Mutating a minibinder against a C-type lysozyme inhibitor domain-containing protein

The target is a C-type lysozyme inhibitor domain-containing protein from Bacteroidota.

Target sequence: MKKLLAVFILALAPIALQAQDKPFCNLYGSFFKSPTKQGADYWVYVEKESDAFADMLIFEEENKLYADEPGVWFFVDNKGLADYSIFFTKDKSEADFTIYFTDSPTFAGCK

Starting binder sequence: SKLKEIVEKILPILSAEIQTYRITRRAIKKAKAATGSSEIKEKLDEIEKELIAEMQIVMDIKEALVELHDELN

The two are predicted to dock like this:
Amino acid sequence: MKKLLAVFILALAPIALQAQDKPFCNLYGSFFKSPTKQGADYWVYVEKESDAFADMLIFEEENKLYADEPGVWFFVDNKGLADYSIFFTKDKSEADFTIYFTDSPTFAGCK
Amino acid sequence: SKLKEIVEKILPILSAEIQTYRITRRAIKKAKAATGSSEIKEKLDEIEKELIAEMQIVMDIKEALVELHDELN
């Protein structure tokens, strides 16, 4: 009886872990807009016309305390305050991933 | 300078604490979504409010230390 319960609990744990198959999908928190490629953790292309081809939907959070879900980003003006730095590239082919800004935090995250 | 070295040691500790608060708050939000009990939701709301207040204190300290670090050179 106890072994069946333990197996059931262990089976549920991997489902939560499998949600993280792309490292950029877990990015949230404070972000600095790097002016250079070499100063950035990621090079990102912003899709402007449609979310259809974006890797990730981003909600720009205005309160630093609430940027705590994947895809909820709070921008800061000082690199020392940032968890990550991003260079926004104009060349999609060199980007590490692509994003589209959404108006709703409910839609934020990887597709 | 020893003050600069102390600040440089403290800043990553504060960053790690902020991430711990974010992870904990996310766990509370998931627990609130999973329960059908309004009593449990209310108590989780109270815990979440205290976590947010503590996180703001740590963020305010980090902001002050980043400012100090910028001034030390």

Every structure and every effect on binding described here is a computational prediction, not a measurement.

1. The first design puts glutamate in place of Gln56, in the binder's second helix, and is a far better predicted binder than the start. Both side chains rest against the target's Leu65, so the contacts do not explain the gain. Since the two are nearly the same size, the added negative charge may act through longer-range electrostatics or on the binder itself. This design becomes the baseline, on which the next mutation is made and judged.

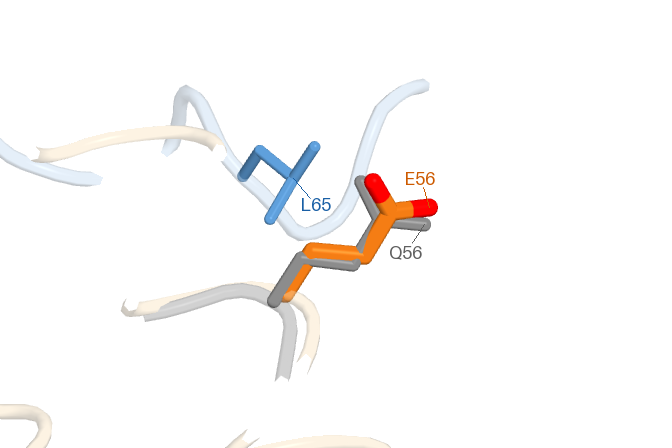
Glutamate (orange) in place of the binder's Gln56 (gray), with the target's Leu65 in blue. In every panel, a dashed line is a polar contact in that particular model; only those that persist from model to model count as bonds in the text.

2. With glutamate in place of Gln19, in the first helix, the binder is predicted to bind better. Glutamine lies against the target's Tyr28 and hydrogen bonds to it, and glutamate does the same. A plausible reason for the gain is that a charged carboxylate accepts a hydrogen bond from a tyrosine hydroxyl more readily than a neutral amide does. Glu19 joins Glu56 in the baseline.

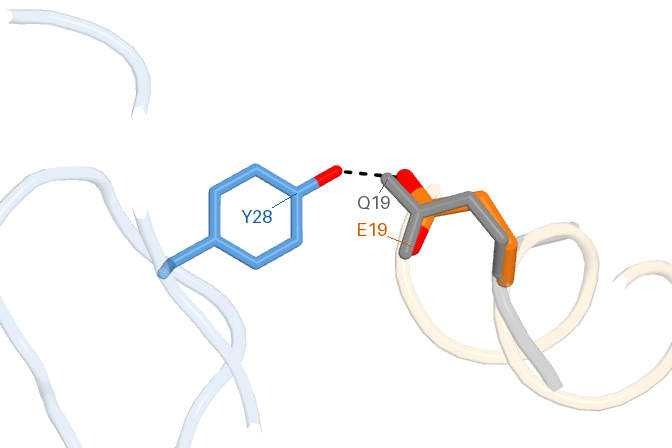
Glutamate in place of the binder's Gln19, beside the target's Tyr28.

3. Asparagine in place of Arg25, in the binder's first helix, has a strongly negative predicted effect. The arginine lies along the target's Tyr66 and forms a salt bridge with its Asp68, whereas asparagine only grazes Asp68. The short, neutral side chain probably lacks both the reach and the charge that this site calls for. The baseline keeps Arg25.

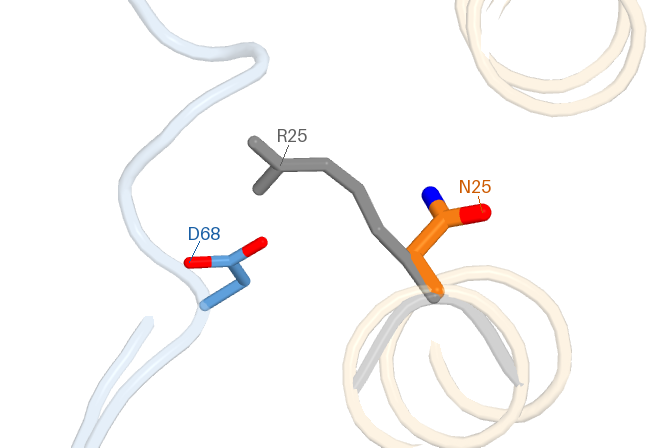
Asparagine in place of Arg25 near the target's Asp68, with the old binder overlaid on the new pose.

4. One turn along the same helix, serine in place of Lys29 makes a much poorer predicted binder. Lysine pairs with the target's Asp68 and Glu69, while serine finds no lasting partner. The binder also shifts, and its Arg25 gains a salt bridge to the target's Glu69 but leaves the target's Tyr66. That rearrangement apparently cannot make up for the missing positive charge, and Lys29 stays.

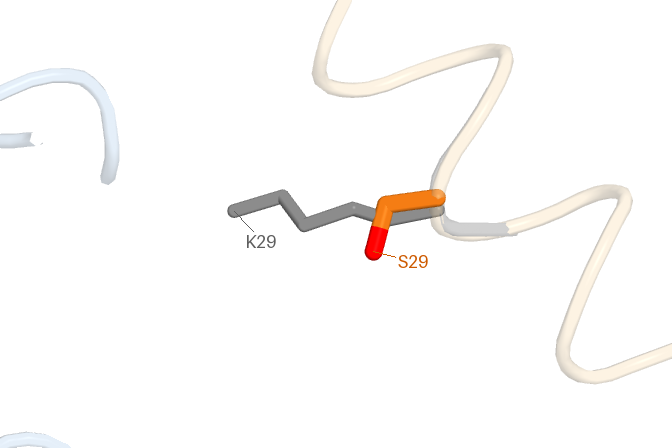
Serine in place of Lys29, with the old binder overlaid on the new pose and no target residue near enough to draw.

5. The next design has isoleucine in place of Met55, in the second helix, and is predicted to bind about as well as the baseline. Methionine sits against the target's Leu65, which the shorter, branched isoleucine hardly reaches. A looser fit seems tolerable here, at least while the side chain remains hydrophobic. The mutation is not carried forward.

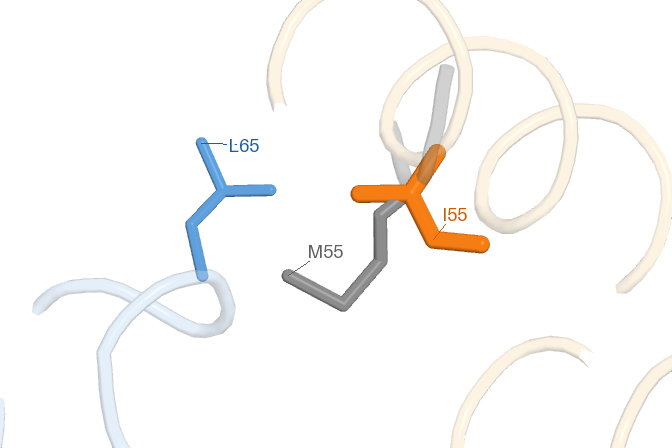
Isoleucine in place of the binder's Met55, shown with the target's Leu65.

6. Tyrosine in place of Glu63, also in the second helix, leaves predicted binding essentially unchanged. Glutamate forms a salt bridge with the target's Lys64 and touches its Leu81. Tyrosine gives up the charge pairing but leans on both residues, and the binder settles into a different position. Contact from the ring may roughly repay the lost salt bridge. The baseline retains Glu63.

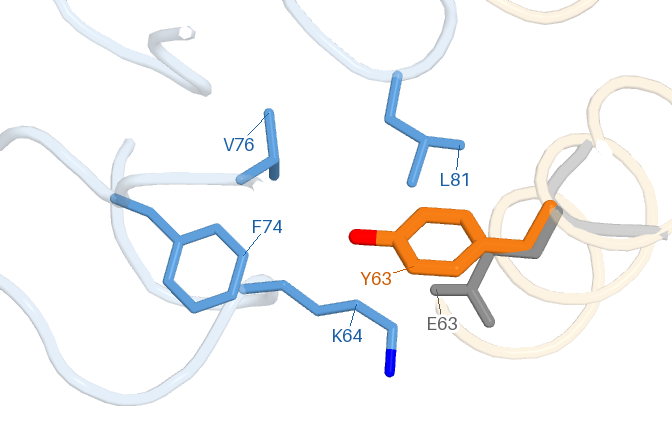
Tyrosine in place of Glu63 among the target's Lys64, Phe74, Val76 and Leu81, with the old binder overlaid on the new pose.

7. With arginine in place of Met55, the design is predicted to bind far worse. Methionine rests on the target's Leu65, but the mutant cannot be placed reliably on the target, so its contacts are unknown. Given that isoleucine is tolerated, the likely problem is a bulky, charged group beside a nonpolar side chain that offers it no hydrogen bonds. Met55 remains.

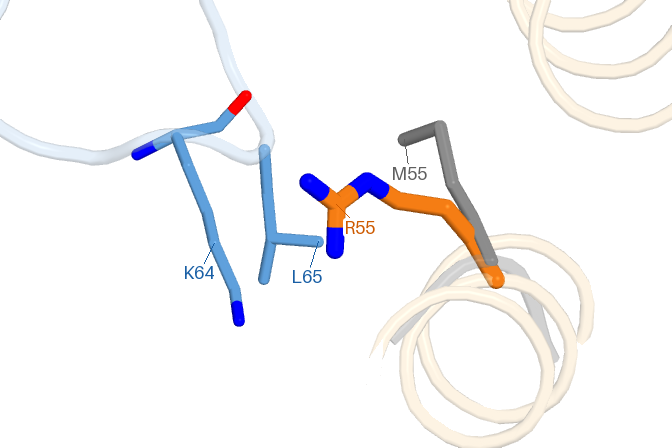
Arginine in place of Met55, superimposed on the earlier design's pose beside the target's Lys64 and Leu65.

8. Back in the first helix, methionine goes in place of Arg22, and the predicted effect is large and negative. The arginine fits against the target's Tyr28 and Asp68 and forms a salt bridge with its Asp83. No dependable arrangement of the complex emerges with methionine. Because methionine is also long and flexible, the result suggests that nonpolar bulk cannot stand in for arginine's charged tip. The mutation is dropped.

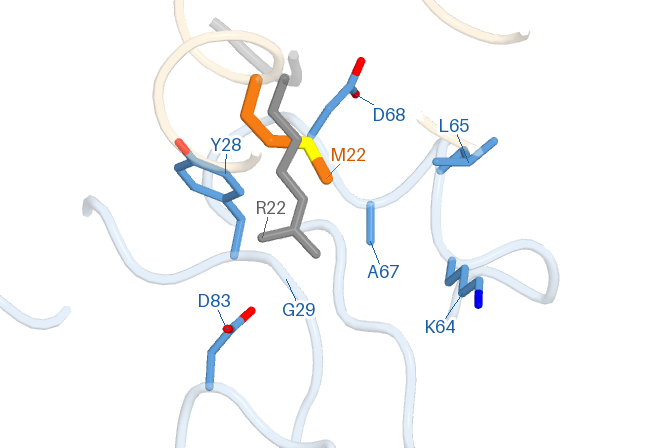
Methionine in place of the binder's Arg22, with target residues including Tyr28, Asp68 and Asp83.

9. Glutamine in place of Arg22 yields a far poorer predicted binder. Again the binder's position is uncertain, leaving nothing to compare with arginine's contacts to the target's Tyr28, Asp68 and Asp83. Glutamine can donate hydrogen bonds but, like methionine, cannot form a salt bridge. Together these designs point to a need for arginine's charge, its reach or both, and Arg22 is kept.

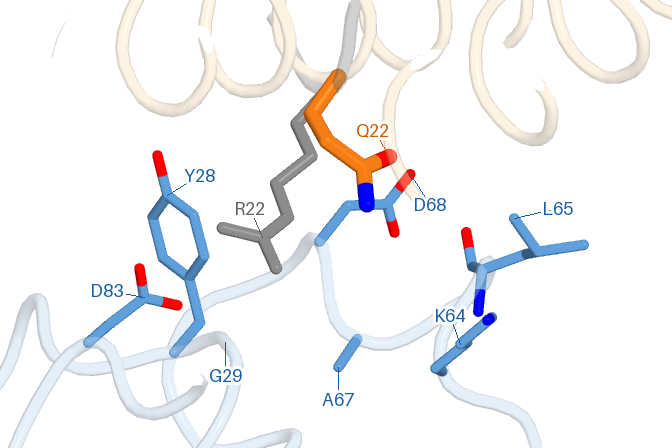
Glutamine in place of Arg22, superimposed on the earlier design's pose, with target residues including Tyr28, Asp68 and Asp83.

10. Near the end of the second helix, histidine in place of Asp70 has a negative predicted effect. Aspartate hydrogen bonds to Asn78 in a target loop, while histidine makes no persistent contact with the target. The compact carboxylate is probably better placed to meet the asparagine than the larger ring is. The baseline is unchanged.

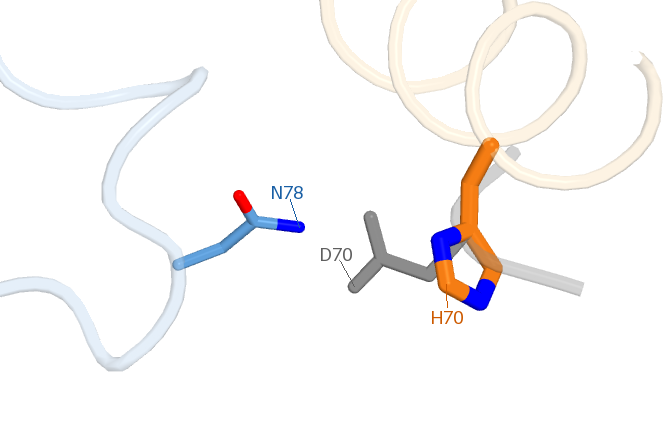
Histidine in place of the binder's Asp70, shown with the target's Asn78.

11. A design with asparagine in place of Arg26, in the first helix, is predicted to bind much worse. In the baseline, this arginine hydrogen bonds to the target's Tyr28 and to the backbone of its Asp68, and lies against its Asp68 and Glu69. The mutant has no well-defined placement. Asparagine is presumably too short to span these partners, and it brings no positive charge to the acidic loop. Arg26 stays.

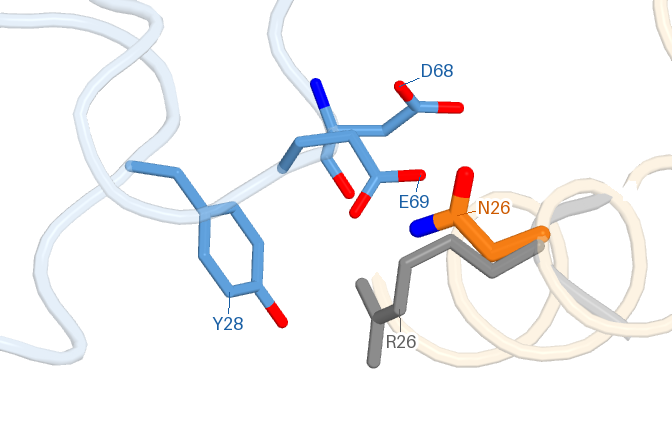
Asparagine in place of Arg26, superimposed on the earlier design's pose with the target's Tyr28, Asp68 and Glu69.

12. Lysine in place of the binder's Arg25 gives a much poorer predicted binder. Lysine preserves the salt bridge to the target's Asp68 and even adds a hydrogen bond to the backbone of its Leu65. However, contact with the target's Tyr66 disappears, and the binder's Arg26 no longer rests against Asp68. Both lysine and asparagine lose Tyr66, which suggests that arginine's broad, flat guanidinium group matters and that charge alone is insufficient. Arg25 is retained.

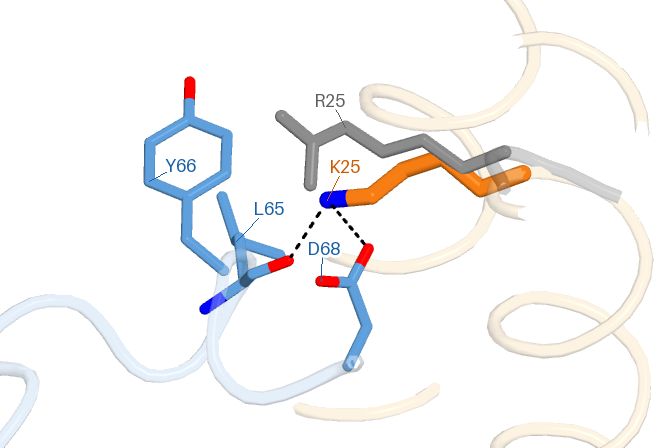
Lysine in place of the binder's Arg25, with the target's Leu65, Tyr66 and Asp68.

13. For valine in place of Arg26, the predicted effect is strongly negative. The modelled complex is too uncertain to show new contacts, but a valine side chain cannot reproduce arginine's hydrogen bonds to the target's Tyr28 and Asp68 backbone. Valine and asparagine are both short, uncharged and less suited to a helix than arginine, and any of these traits could contribute. The baseline stands.

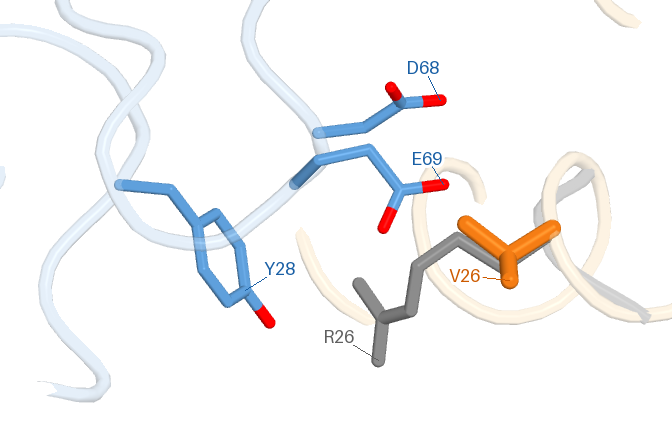
Valine in place of Arg26, superimposed on the earlier design's pose with the target's Tyr28, Asp68 and Glu69.

14. In the second helix, leucine in place of Ile52 makes a better predicted binder. Isoleucine only brushes the target's Leu65 and Tyr66 in the baseline, whereas leucine nestles against both. The two side chains have the same atoms, but leucine branches farther from the backbone, which likely brings its methyl groups closer to this hydrophobic patch. The baseline now carries Leu52 along with Glu19 and Glu56.

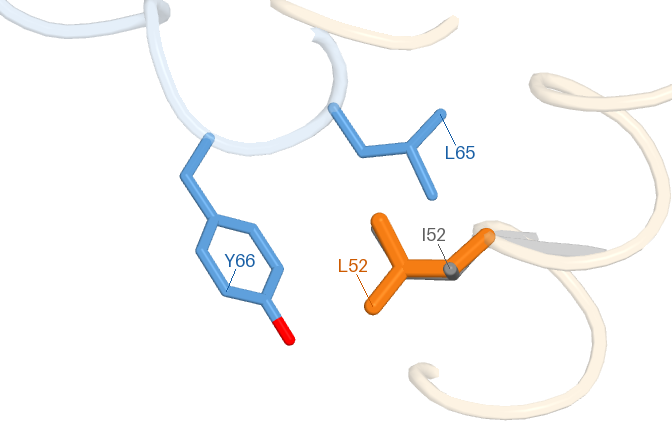
Leucine in place of the binder's Ile52, beside the target's Leu65 and Tyr66.

15. With asparagine in place of Glu19, the binder is predicted to bind worse. Glutamate's hydrogen bond and close fit with the target's Tyr28 give way to a glancing contact, probably because asparagine is one carbon shorter. Elsewhere, the binder's Arg22 gains a hydrogen bond to the target's Ser30, which does not appear to compensate. Glu19 is kept.

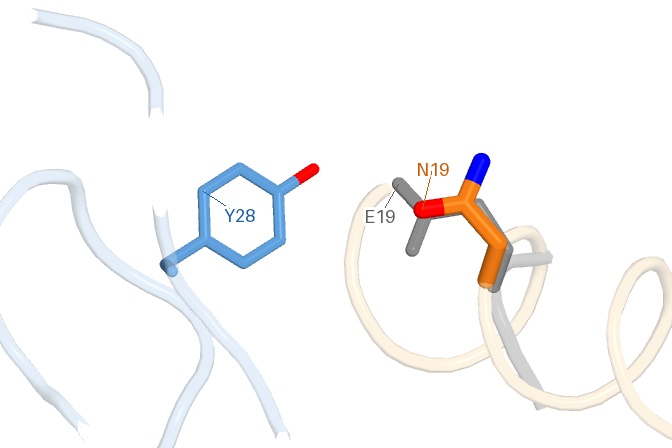
Asparagine in place of the binder's Glu19, shown with the target's Tyr28.

16. Aspartate in place of Leu52 produces a far poorer predicted binder. Where leucine fits closely against the target's Leu65 and Tyr66, aspartate scarcely meets them, and the binder's Arg26 also stops leaning on the target's Tyr28. Isoleucine makes only light contact here too, so the larger penalty with aspartate may reflect the cost of holding a charge next to a hydrophobic surface. Leu52 remains.

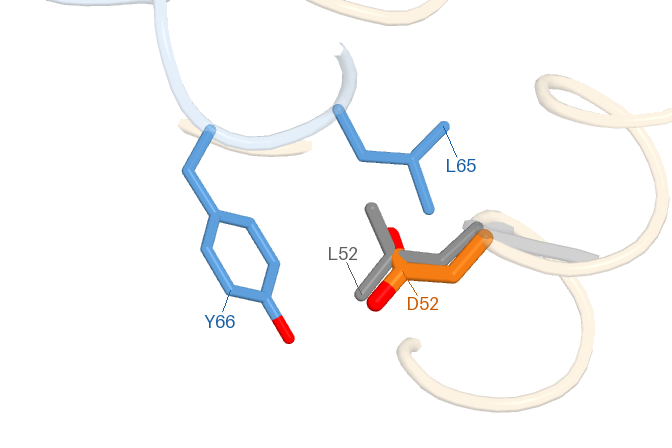
Aspartate in place of the binder's Leu52, with the target's Leu65 and Tyr66.

17. The design with phenylalanine in place of Lys29 is predicted to bind much worse. Lysine's salt bridges to the target's Asp68 and Glu69 vanish, and the ring merely skims Glu69. The binder's Arg26 also loses its close fit against the target's Tyr28. Since neither small, polar serine nor large, aromatic phenylalanine serves, positive charge is the likely requirement. The baseline keeps Lys29.

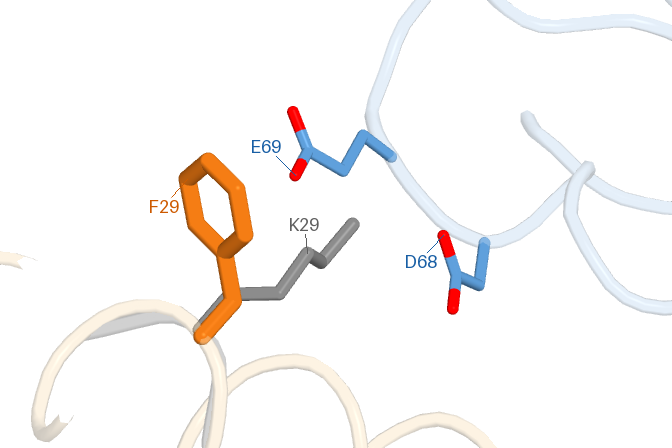
Phenylalanine in place of the binder's Lys29, beside the target's Asp68 and Glu69.

18. Arginine in place of Glu19 has a negative predicted effect. The hydrogen bond to the target's Tyr28 is lost, and arginine makes only faint contact with that residue and the target's Tyr84. The binder's Arg22 trades its salt bridge with the target's Asp83 for hydrogen bonds to the target backbone at Lys64 and Ala67, while the binder's Arg26 gains a salt bridge to the target's Glu69. A new positive charge one turn from Arg22 may push it away from its partner. The mutation is not adopted.

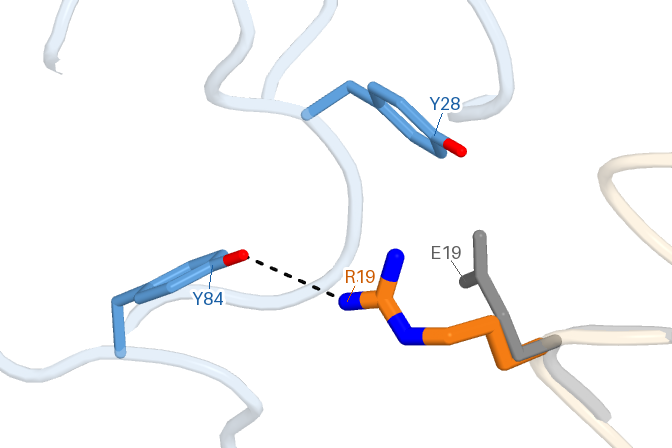
Arginine in place of the binder's Glu19, with the target's Tyr28 and Tyr84.

The best design overall is design 14, which combines glutamate in place of Gln19, leucine in place of Ile52 and glutamate in place of Gln56. It is a far better predicted binder than the start, and its interface is modelled with confidence.

Final binder sequence: SKLKEIVEKILPILSAEIETYRITRRAIKKAKAATGSSEIKEKLDEIEKELLAEMEIVMDIKEALVELHDELN

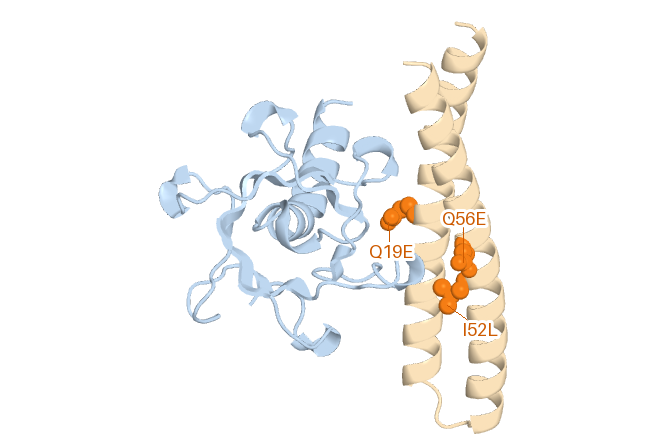
The whole final complex, with the target in pale blue, the binder in pale orange and the side chains that differ from the start as orange spheres.

For this target, the predictions favor a first helix that presents long, positively charged side chains to the target's Asp68, Glu69 and Asp83 and the nearby Tyr28 and Tyr66. The binder's Arg22, Arg25, Arg26 and Lys29 carry this part of the interface, and every replacement tried is predicted to bind far worse, even lysine at position 25. At binder position 19, glutamate is the preferred partner for the target's Tyr28, ahead of glutamine, asparagine and arginine.

On the second helix, the predictions favor hydrophobic side chains facing the target's Leu65 and Tyr66 patch: leucine at position 52, and methionine or isoleucine at 55. Glutamate is strongly preferred to glutamine at 56, for reasons the contacts leave open. Position 63 accepts glutamate or tyrosine, and aspartate at 70 suits the target's Asn78 better than histidine does. The binder's Met59, Asp60, Lys62 and Val66 also meet the target, but their preferences are untested. The changes to avoid, by these predictions, are shortening or neutralizing the first helix's basic contact residues and introducing a charge at position 52 or 55.